The target is the NEAT domain of iron-regulated surface determinant protein C from Staphylococcus aureus. The site combines a helical stretch, neighboring loops and strands rich in aromatic residues, and the binder is an antibody Fv.

Target sequence: ADSGTLNYEVYKYNTNDTSIANDYFNKPAKYIKKNGKLYVQITVNHSHWITGMSIEGHKENIISKNTAKDERTSEFEVSKLNGKIDGKIDVYIDEKVNGKPFKYDHHYNITYKFNGPTDVAG

Starting Fv: VH: QVQLQQSGPRLVRPSQTLSLTCAISGDSDSTKLYFWSWIRQSPSRGLEWLGRTSLIDLGANKYAVSVESRITVNPDTSRNQFTLQLNSVTPEDTALYYCARAEYDFEDYKPFDYWGQGTLVTVSS VL: QSALTQPASVSGSPGQSITISCTGTSSDILRMNYVHWYQQHPDKAPKVLLYEVSKRASGVSSRFSGSKSGNTASLTISGLQAEDQADYHCQSVTPGSLLVFGGGTKLTVL

Predicted complex (target, then binder):
């Protein structure tokens, strides 16, 4: 098929251990094959402080936002739909808690583990 | 230093709601994220994590499957506290209840580094 | 039954070494480097002993060590002392980021 659902999990970089970040990645993803290229569409929650994402060096192409749920869906060109692919996320939170400043600014390497159809090629 | 002080009733009748409060005092590191949990302990079940919340919006609360239909953990950021509500209790909910803090890191789950003093709650007619 | 299995009790004599096991009922639980150990004396809240399998919390004696192999984590106490008599709990994470404790182990020092 040229499109479908895509099971995946986000691992701690270069491991088989589920990352805590995985909680912010909605499941399943979607895949699309078009013009001989493979794409994945990933929805994250807490969109307002996940300020950037990339997969295989490709920056996200934001295709939709749901402001009421604080979600966005981004598309990425990928080399495969099965196996491990590295990426990055940026997390930035700048707010006050009980009148005191709080700032969290981190950039993470992560590993996506995709479990897609084995008969789809890019 | 951080201290967790618990309050709430120690006797609850079956079918009622168990409500506990955990008040947080002292200074937390303003560059770190924390989750705040309720954990209970009984001879038959040992330590049992029930659920967690955050004082900053870090996402939906998480609850143990065994209680998810009956539990609510509510943050009260302005009062620097959080509460447990466990509905429709039975004698099997009799336990020593703790609140506890753990640092949140997007790479790792950290241990519970501060615990409240514990509240023994008896559920009986 | 807990997703993490510990022996109910272990005993040893002063000076001996003992090991407390913590075994996951699913291999996914113990693939994660989040296994923590807590020591609990009577009438006290649990206190962090080891975290992330083998790291000692501040002030914890080097007599306490941890390891993991497959889906089993181990806490080893060498040079057993009377004050080591306590309950010991392991803790990890299940899929879905839900936290789970083992059933606990009562250590008796004879």
């Amino acid at each position: 098929a040229d499109s479908g659902t895509l099971n995946y999990e986000v691992y701690k970089y270069n491991t088989n251990d589920t990352s805590i970040a995985n909680d912010y990645f909605n499941k399943p993803a979607k895949y699309i094959k078009k013009n001989g290229k493979l794409y994945v569409q990933i929805t994250v929650n807490h969109s307002h402080w996940i300020t950037g994402m990339s997969i295989e060096g490709h920056k996200e192409n934001i295709i939709s936002k749901n402001t009421a749920k604080d979600e966005r869906t981004s598309e990425f060109e990928v080399s495969k739909l099965n196996g491990k692919i590295d990426g990055k996320i940026d997390v930035y939170i700048d707010e006050k808690v009980n009148g005191k400043p709080f700032k969290y600014d981190h950039h993470y390497n992560i590993t996506y583990k995709f479990n897609g159809p084995t008969d789809v090629a890019g | 230093q951080v201290q967790l002080q618990q309050s709430g009733p120690r006797l609850v009748r079956p079918s009622q709601t168990l409500s506990l409060t955990c008040a947080i005092s002292g200074d937390s590191d303003s560059t770190k994220l924390y989750f705040w949990s309720w954990i209970r302990q009984s001879p038959s079940r040992g330590l049992e994590w029930l659920g967690r919340t955050s004082l900053i919006d870090l996402g939906a609360n998480k609850y143990a499957v065994s209680v998810e239909s009956r539990i609510t953990v509510n943050p009260d950021t302005s009062r620097n506290q959080f509460t447990l509500q466990l509905n429709s209790v039975t004698p099997e909910d009799t336990a020593l209840y703790y609140c506890a803090r753990a640092e949140y890191d997007f790479e790792d789950y950290k241990p519970f580094d501060y615990w409240g003093q514990g509240t023994l709650v008896t559920v009986s007619s | 039954q807990s997703a993490l299995t510990q022996p109910a009790s272990v005993s040893g004599s002063p000076g001996q070494s003992i090991t407390i096991s913590c075994t996951g009922t699913s291999s996914d639980i113990l693939r994660m480097n989040y296994v923590h150990w807590y020591q609990q004396h009577p009438d006290k809240a649990p206190k962090v002993l080891l975290y992330e399998v083998s790291k000692r919390a501040s002030g914890v004696s080097s007599r306490f060590s941890g390891s993991k192999s497959g889906n089993t984590a181990s806490l080893t106490i060498s040079g057993l002392q009377a004050e080591d008599q306590a309950d010991y709990h392991c803790q990890s994470v299940t899929p879905g980021s839900l936290l789970v404790f083992g059933g606990g182990t009562k250590l008796t020092v004879l």

All structures here are computed models, and every binding outcome is a prediction drawn from them, not a measurement. Numbering runs sequentially along each chain, without an antibody scheme. Binder residues carry HC (heavy chain) or LC (light chain); unprefixed residues are the target's. The parent is always the best design so far.

The design with HC T31Y is predicted to match the parent. Both side chains only graze F102, K103 and Y104 from CDR-H1, so the ring apparently finds little to bury against. The parent stays.

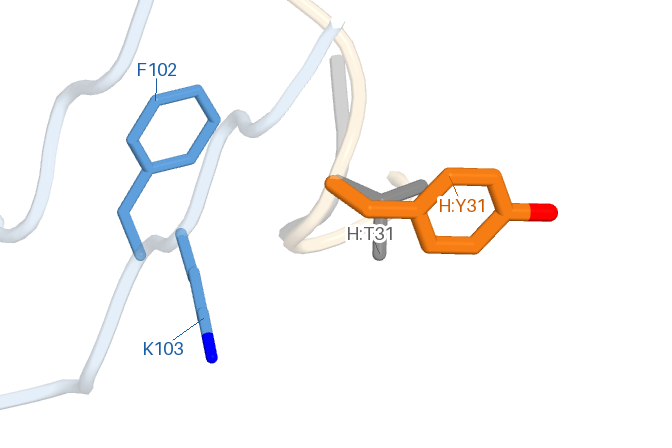
HC T31Y beside F102 and K103, with the old side chain gray, the new one orange and target residues blue. Here and below, any dashes link polar atoms that lie close in one sampled model; the text counts only contacts that most of the models share.

The HC D108S form is expected to grip about as tightly. This CDR-H3 residue trades its salt bridge with K12 for a backbone hydrogen bond, while HC Y109 gains packing against K12, perhaps compensating. The aspartate stays.

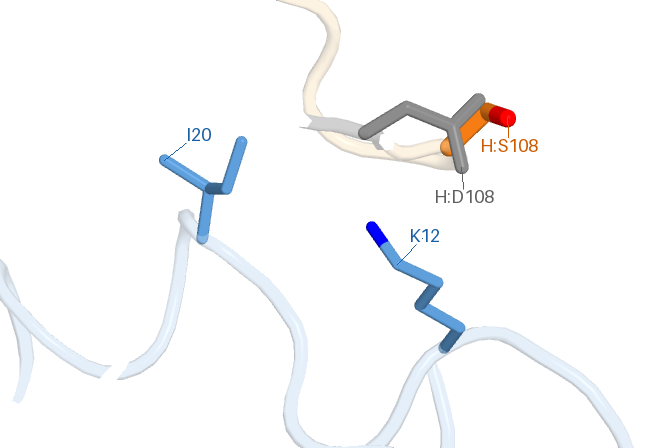
HC D108S with target K12 and I20.

Grafting LC S97N onto the parent improves its modeled grip. Serine and asparagine both hydrogen-bond to D23 from CDR-L3, so the contacts don't explain the gain. This becomes the parent.

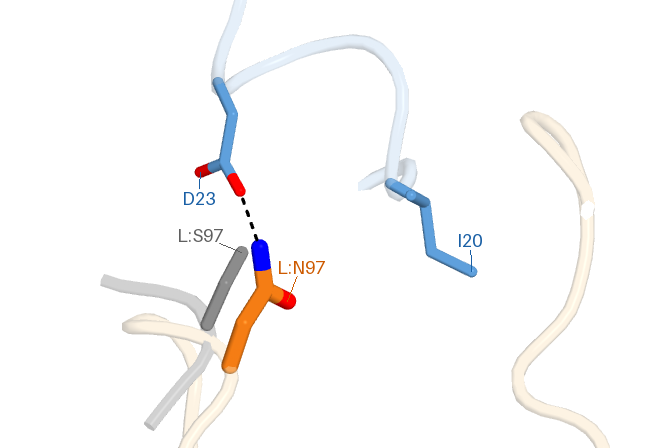
LC S97N with target I20 and D23.

The predicted affinity of the HC E107D variant comes out even. The shorter CDR-H3 acid still rests against Y108 and adds a backbone hydrogen bond to K12, but HC D108 loses its salt bridge and HC F106 its backbone bond with A21. These shifts may cancel, and the parent is unchanged.

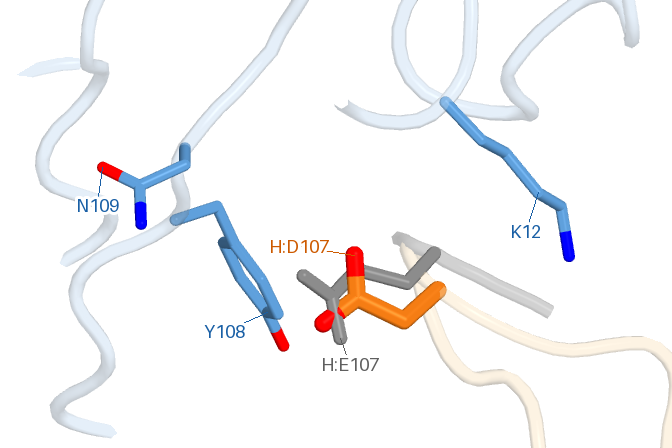
HC E107D with target K12, Y108 and N109.

The design with LC R31H and LC Y34K matches the parent in predicted binding. In CDR-L1, histidine gives up arginine's salt bridge with E9 and hydrogen bond to T18, bonding to D17 instead. Lysine loses tyrosine's packing against D17 and puts a positive charge near K12. That looks unfavorable, but new heavy-chain contacts with I20, H46 and W49 may offset it. Neither change is kept.

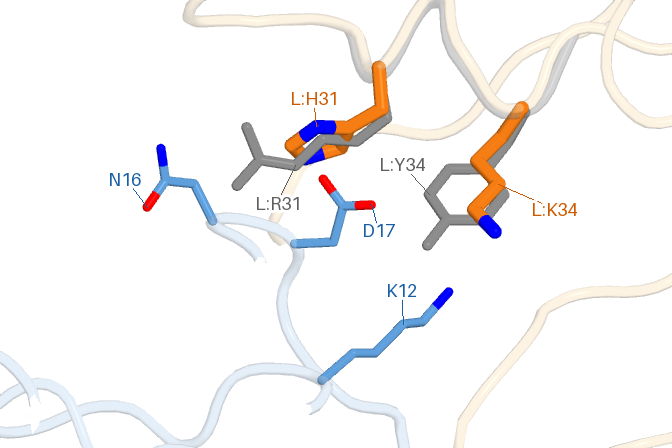
LC R31H and LC Y34K near K12, N16 and D17, with the old binder overlaid on the new pose.

The form with HC L33I and LC N33H is predicted to grip less tightly. In CDR-H1, isoleucine keeps F102 and Y104 but loses leucine's reach to I93, possibly because it branches closer to the backbone. The CDR-L1 histidine preserves asparagine's contacts with D17, while elsewhere HC K62 loses its salt bridge with D23. Either change could be responsible, and both are dropped.

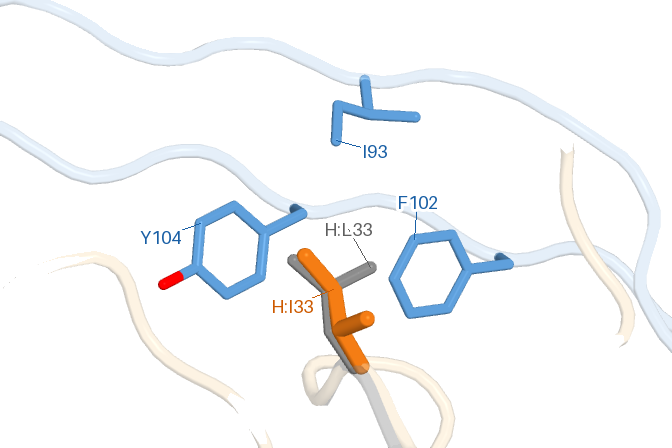
HC L33I with target I93, F102 and Y104.

Adding LC N33S and LC G96S tightens the parent's computed grip. LC S33 keeps a hydrogen bond to D17 and adds one through the backbone, while LC R31 and LC Y34 gain bonds to the backbone of N16 and T18, respectively. A smaller residue may let CDR-L1 settle closer. LC position 96 makes no lasting contact either way but could shape CDR-L3, so the credit can't be assigned. Both carry forward.

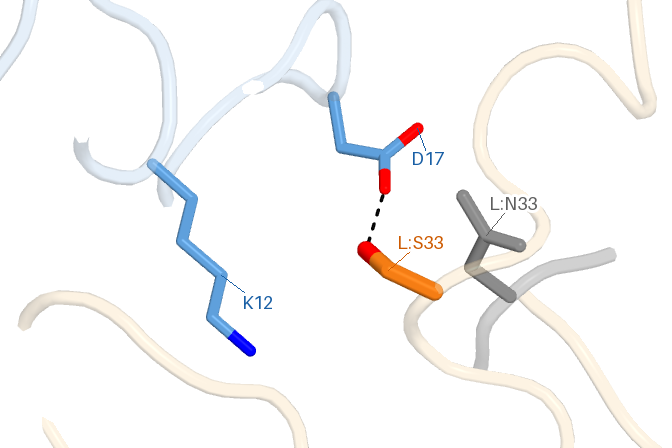
LC N33S with target K12 and D17.

In modeled affinity, the LC R31T variant comes out behind. Arginine forms a salt bridge with E9 and hydrogen bonds with N16 and T18, whereas threonine retains only the packing against D17. A short, neutral side chain probably can't span that polar patch. Arginine stays.

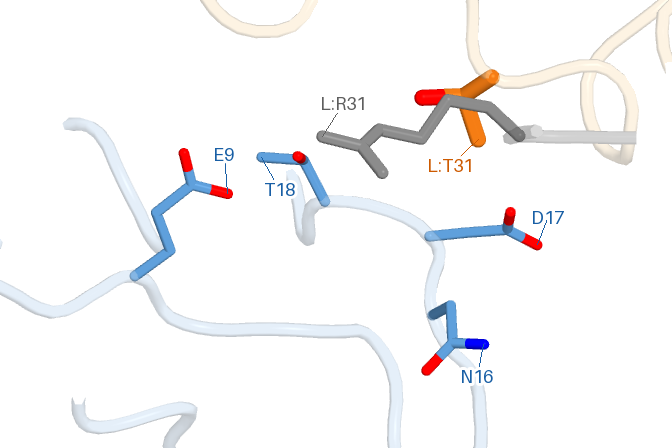
LC R31T with target E9, N16, D17 and T18.

The design with HC K32V and HC F106I is predicted to outbind the parent. HC position 32 only brushes the target before and after. In CDR-H3, isoleucine gives up the ring's contacts with V91 and Y104 but sits against A21, Y24 and Y108, and its backbone now pairs with I20 as well as A21. That suggests a closer fit to the helical stretch, though this design alone can't separate the changes. Both enter the parent.

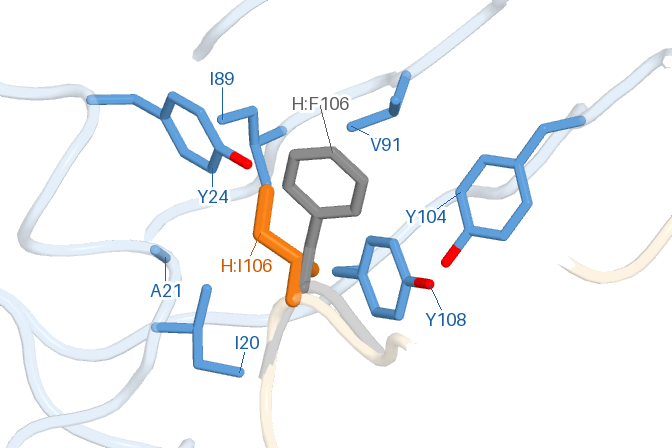
HC F106I with target I20, A21, Y24, V91, Y104 and Y108.

The LC P95R form is expected to grip slightly less tightly. The CDR-L3 proline has no persistent contact, and arginine gains a salt bridge with E9. However, HC K62 loses its bridge with D23 and HC E107 its bond to Y13, which may outweigh the new charge pair. Proline stays.

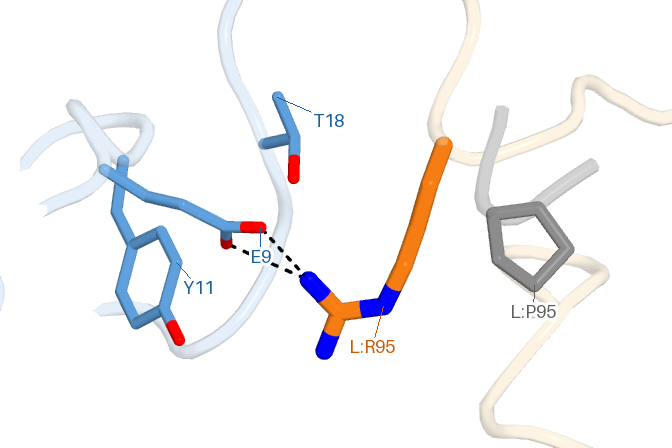
LC P95R with target E9, Y11 and T18.

Putting HC V32K into the parent leaves its predicted grip about the same. Either residue merely skims F102. Since restoring lysine costs nothing evident, HC F106I probably supplied the earlier gain. The parent keeps valine.

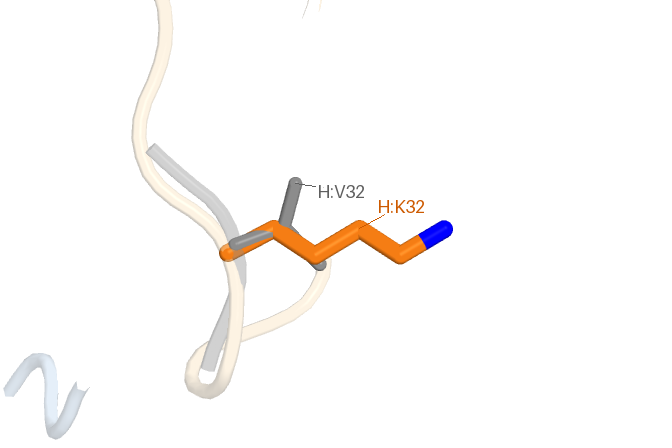
HC V32K, with no target residue close enough to draw.

The computed affinity of the variant with HC G59S and HC E107D comes out far behind. In CDR-H2, serine grazes H46 just as glycine does. Aspartate keeps Y108, loses the bond to Y13 and swaps packing against K12 for a backbone hydrogen bond. Meanwhile, HC L58 and HC Y104 both lose hydrogen bonds to Y24. Glycine may allow a loop shape that serine resists, but the pair leaves the cause open. This design is set aside.

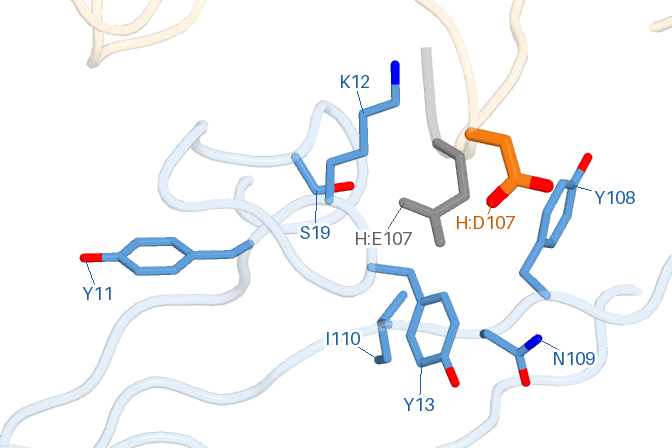
HC E107D with target K12, Y13, Y108 and their neighbors.

The design with HC I106L and HC E107F is predicted to underperform the parent by a wide margin. Leucine retains isoleucine's contacts and adds I89 and Y104. Phenylalanine lies against S19, A21, I89, Y108 and I110, abandoning glutamate's contacts with K12 and Y13, and HC Y109 comes off I20. The added hydrophobic contact may not repay the loss of an acid beside K12, although neither change is isolated. Both are dropped.

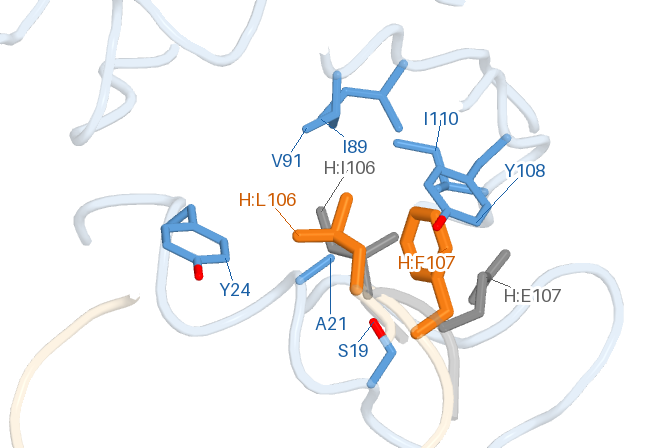
HC I106L and HC E107F with target S19, A21, Y24, I89, Y108 and I110.

The LC N97S form grips less tightly in the prediction. Here asparagine only lightly touches T18, N22 and D23, and serine loses the touch on N22. Such faint contacts explain little, though HC E107 also lets go of K12 and Y13. The result agrees with the earlier preference for asparagine, which stays.

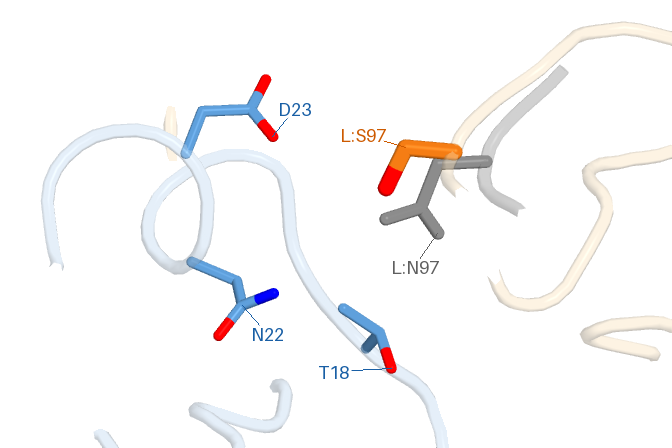
LC N97S with target T18, N22 and D23.

Grafting HC I106F onto the parent loosens its modeled grip. The ring regains V91 and Y104, but backbone pairing with I20 gives way to a bond to S19, and HC D57 loses hold of H46. This single change supports isoleucine's contribution and suggests that backbone fit matters more here than bulk. Isoleucine stays.

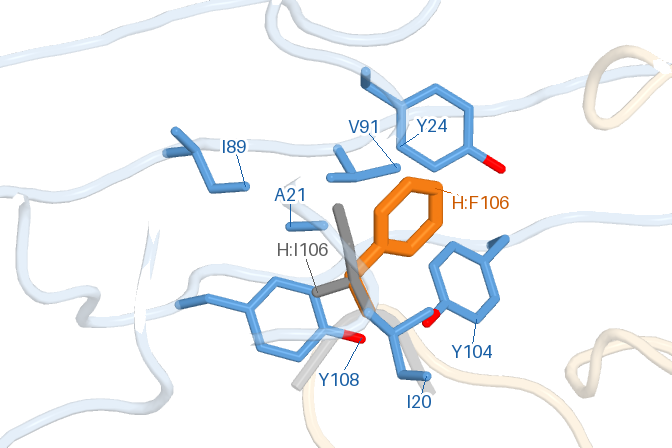
HC I106F with target I20, A21, Y24, V91, Y104 and Y108.

The predicted affinity of the HC E107D variant, set against the current parent, comes out ahead. Aspartate sheds the packing against Y108 but keeps K12 and the hydrogen bond to the backbone of Y13, and LC Y34 gains a bond to the backbone of D17. The change is kept. It was neutral in an earlier parent carrying HC F106, among other differences, so its value seems to depend on context. The large loss alongside HC G59S now points to that serine, alone or in combination.

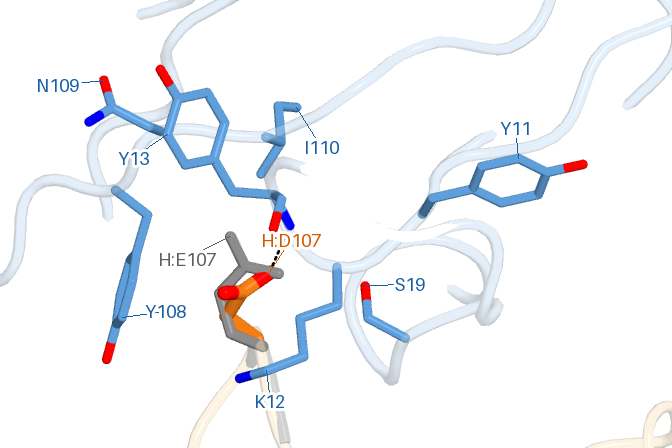
HC E107D with target K12, Y13, Y108 and their neighbors.

That design is the best overall, with a confidently modeled interface and far better predicted binding than the start. It carries HC K32V, HC F106I, HC E107D, LC N33S, LC G96S and LC S97N.

Final Fv: VH: QVQLQQSGPRLVRPSQTLSLTCAISGDSDSTVLYFWSWIRQSPSRGLEWLGRTSLIDLGANKYAVSVESRITVNPDTSRNQFTLQLNSVTPEDTALYYCARAEYDIDDYKPFDYWGQGTLVTVSS VL: QSALTQPASVSGSPGQSITISCTGTSSDILRMSYVHWYQQHPDKAPKVLLYEVSKRASGVSSRFSGSKSGNTASLTISGLQAEDQADYHCQSVTPSNLLVFGGGTKLTVL

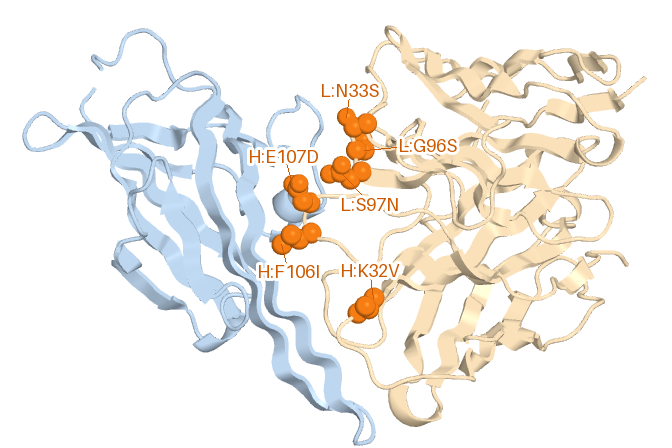
The whole final complex, with the target pale blue, the binder pale orange and side chains that differ from the start as orange spheres.

The predictions favor an interface centered on CDR-H3. HC position 106 prefers isoleucine to phenylalanine, pairing its backbone with I20 and A21 while nestling against Y24 and Y108. Beside it, aspartates suit HC positions 107 and 108 near K12, though serine was tolerated at the latter, and HC Y104 and HC Y109 cover I20. Around that core, HC L33 meets F102 and Y104, and HC K62 pairs with D23. The light chain does best with polar residues: a long arginine at LC 31, serine at LC 33 facing D17 (tested only together with LC G96S), and asparagine at LC 97.

The models argue against serine at HC 59, threonine at LC 31 and, mildly, arginine at LC 95. They also disfavor HC I106L with HC E107F, and HC L33I with LC N33H. The changes tried at the peripheral HC positions 31 and 32 make little difference, and extra bulk or a new salt bridge appears to be a poor trade when it displaces existing polar contacts.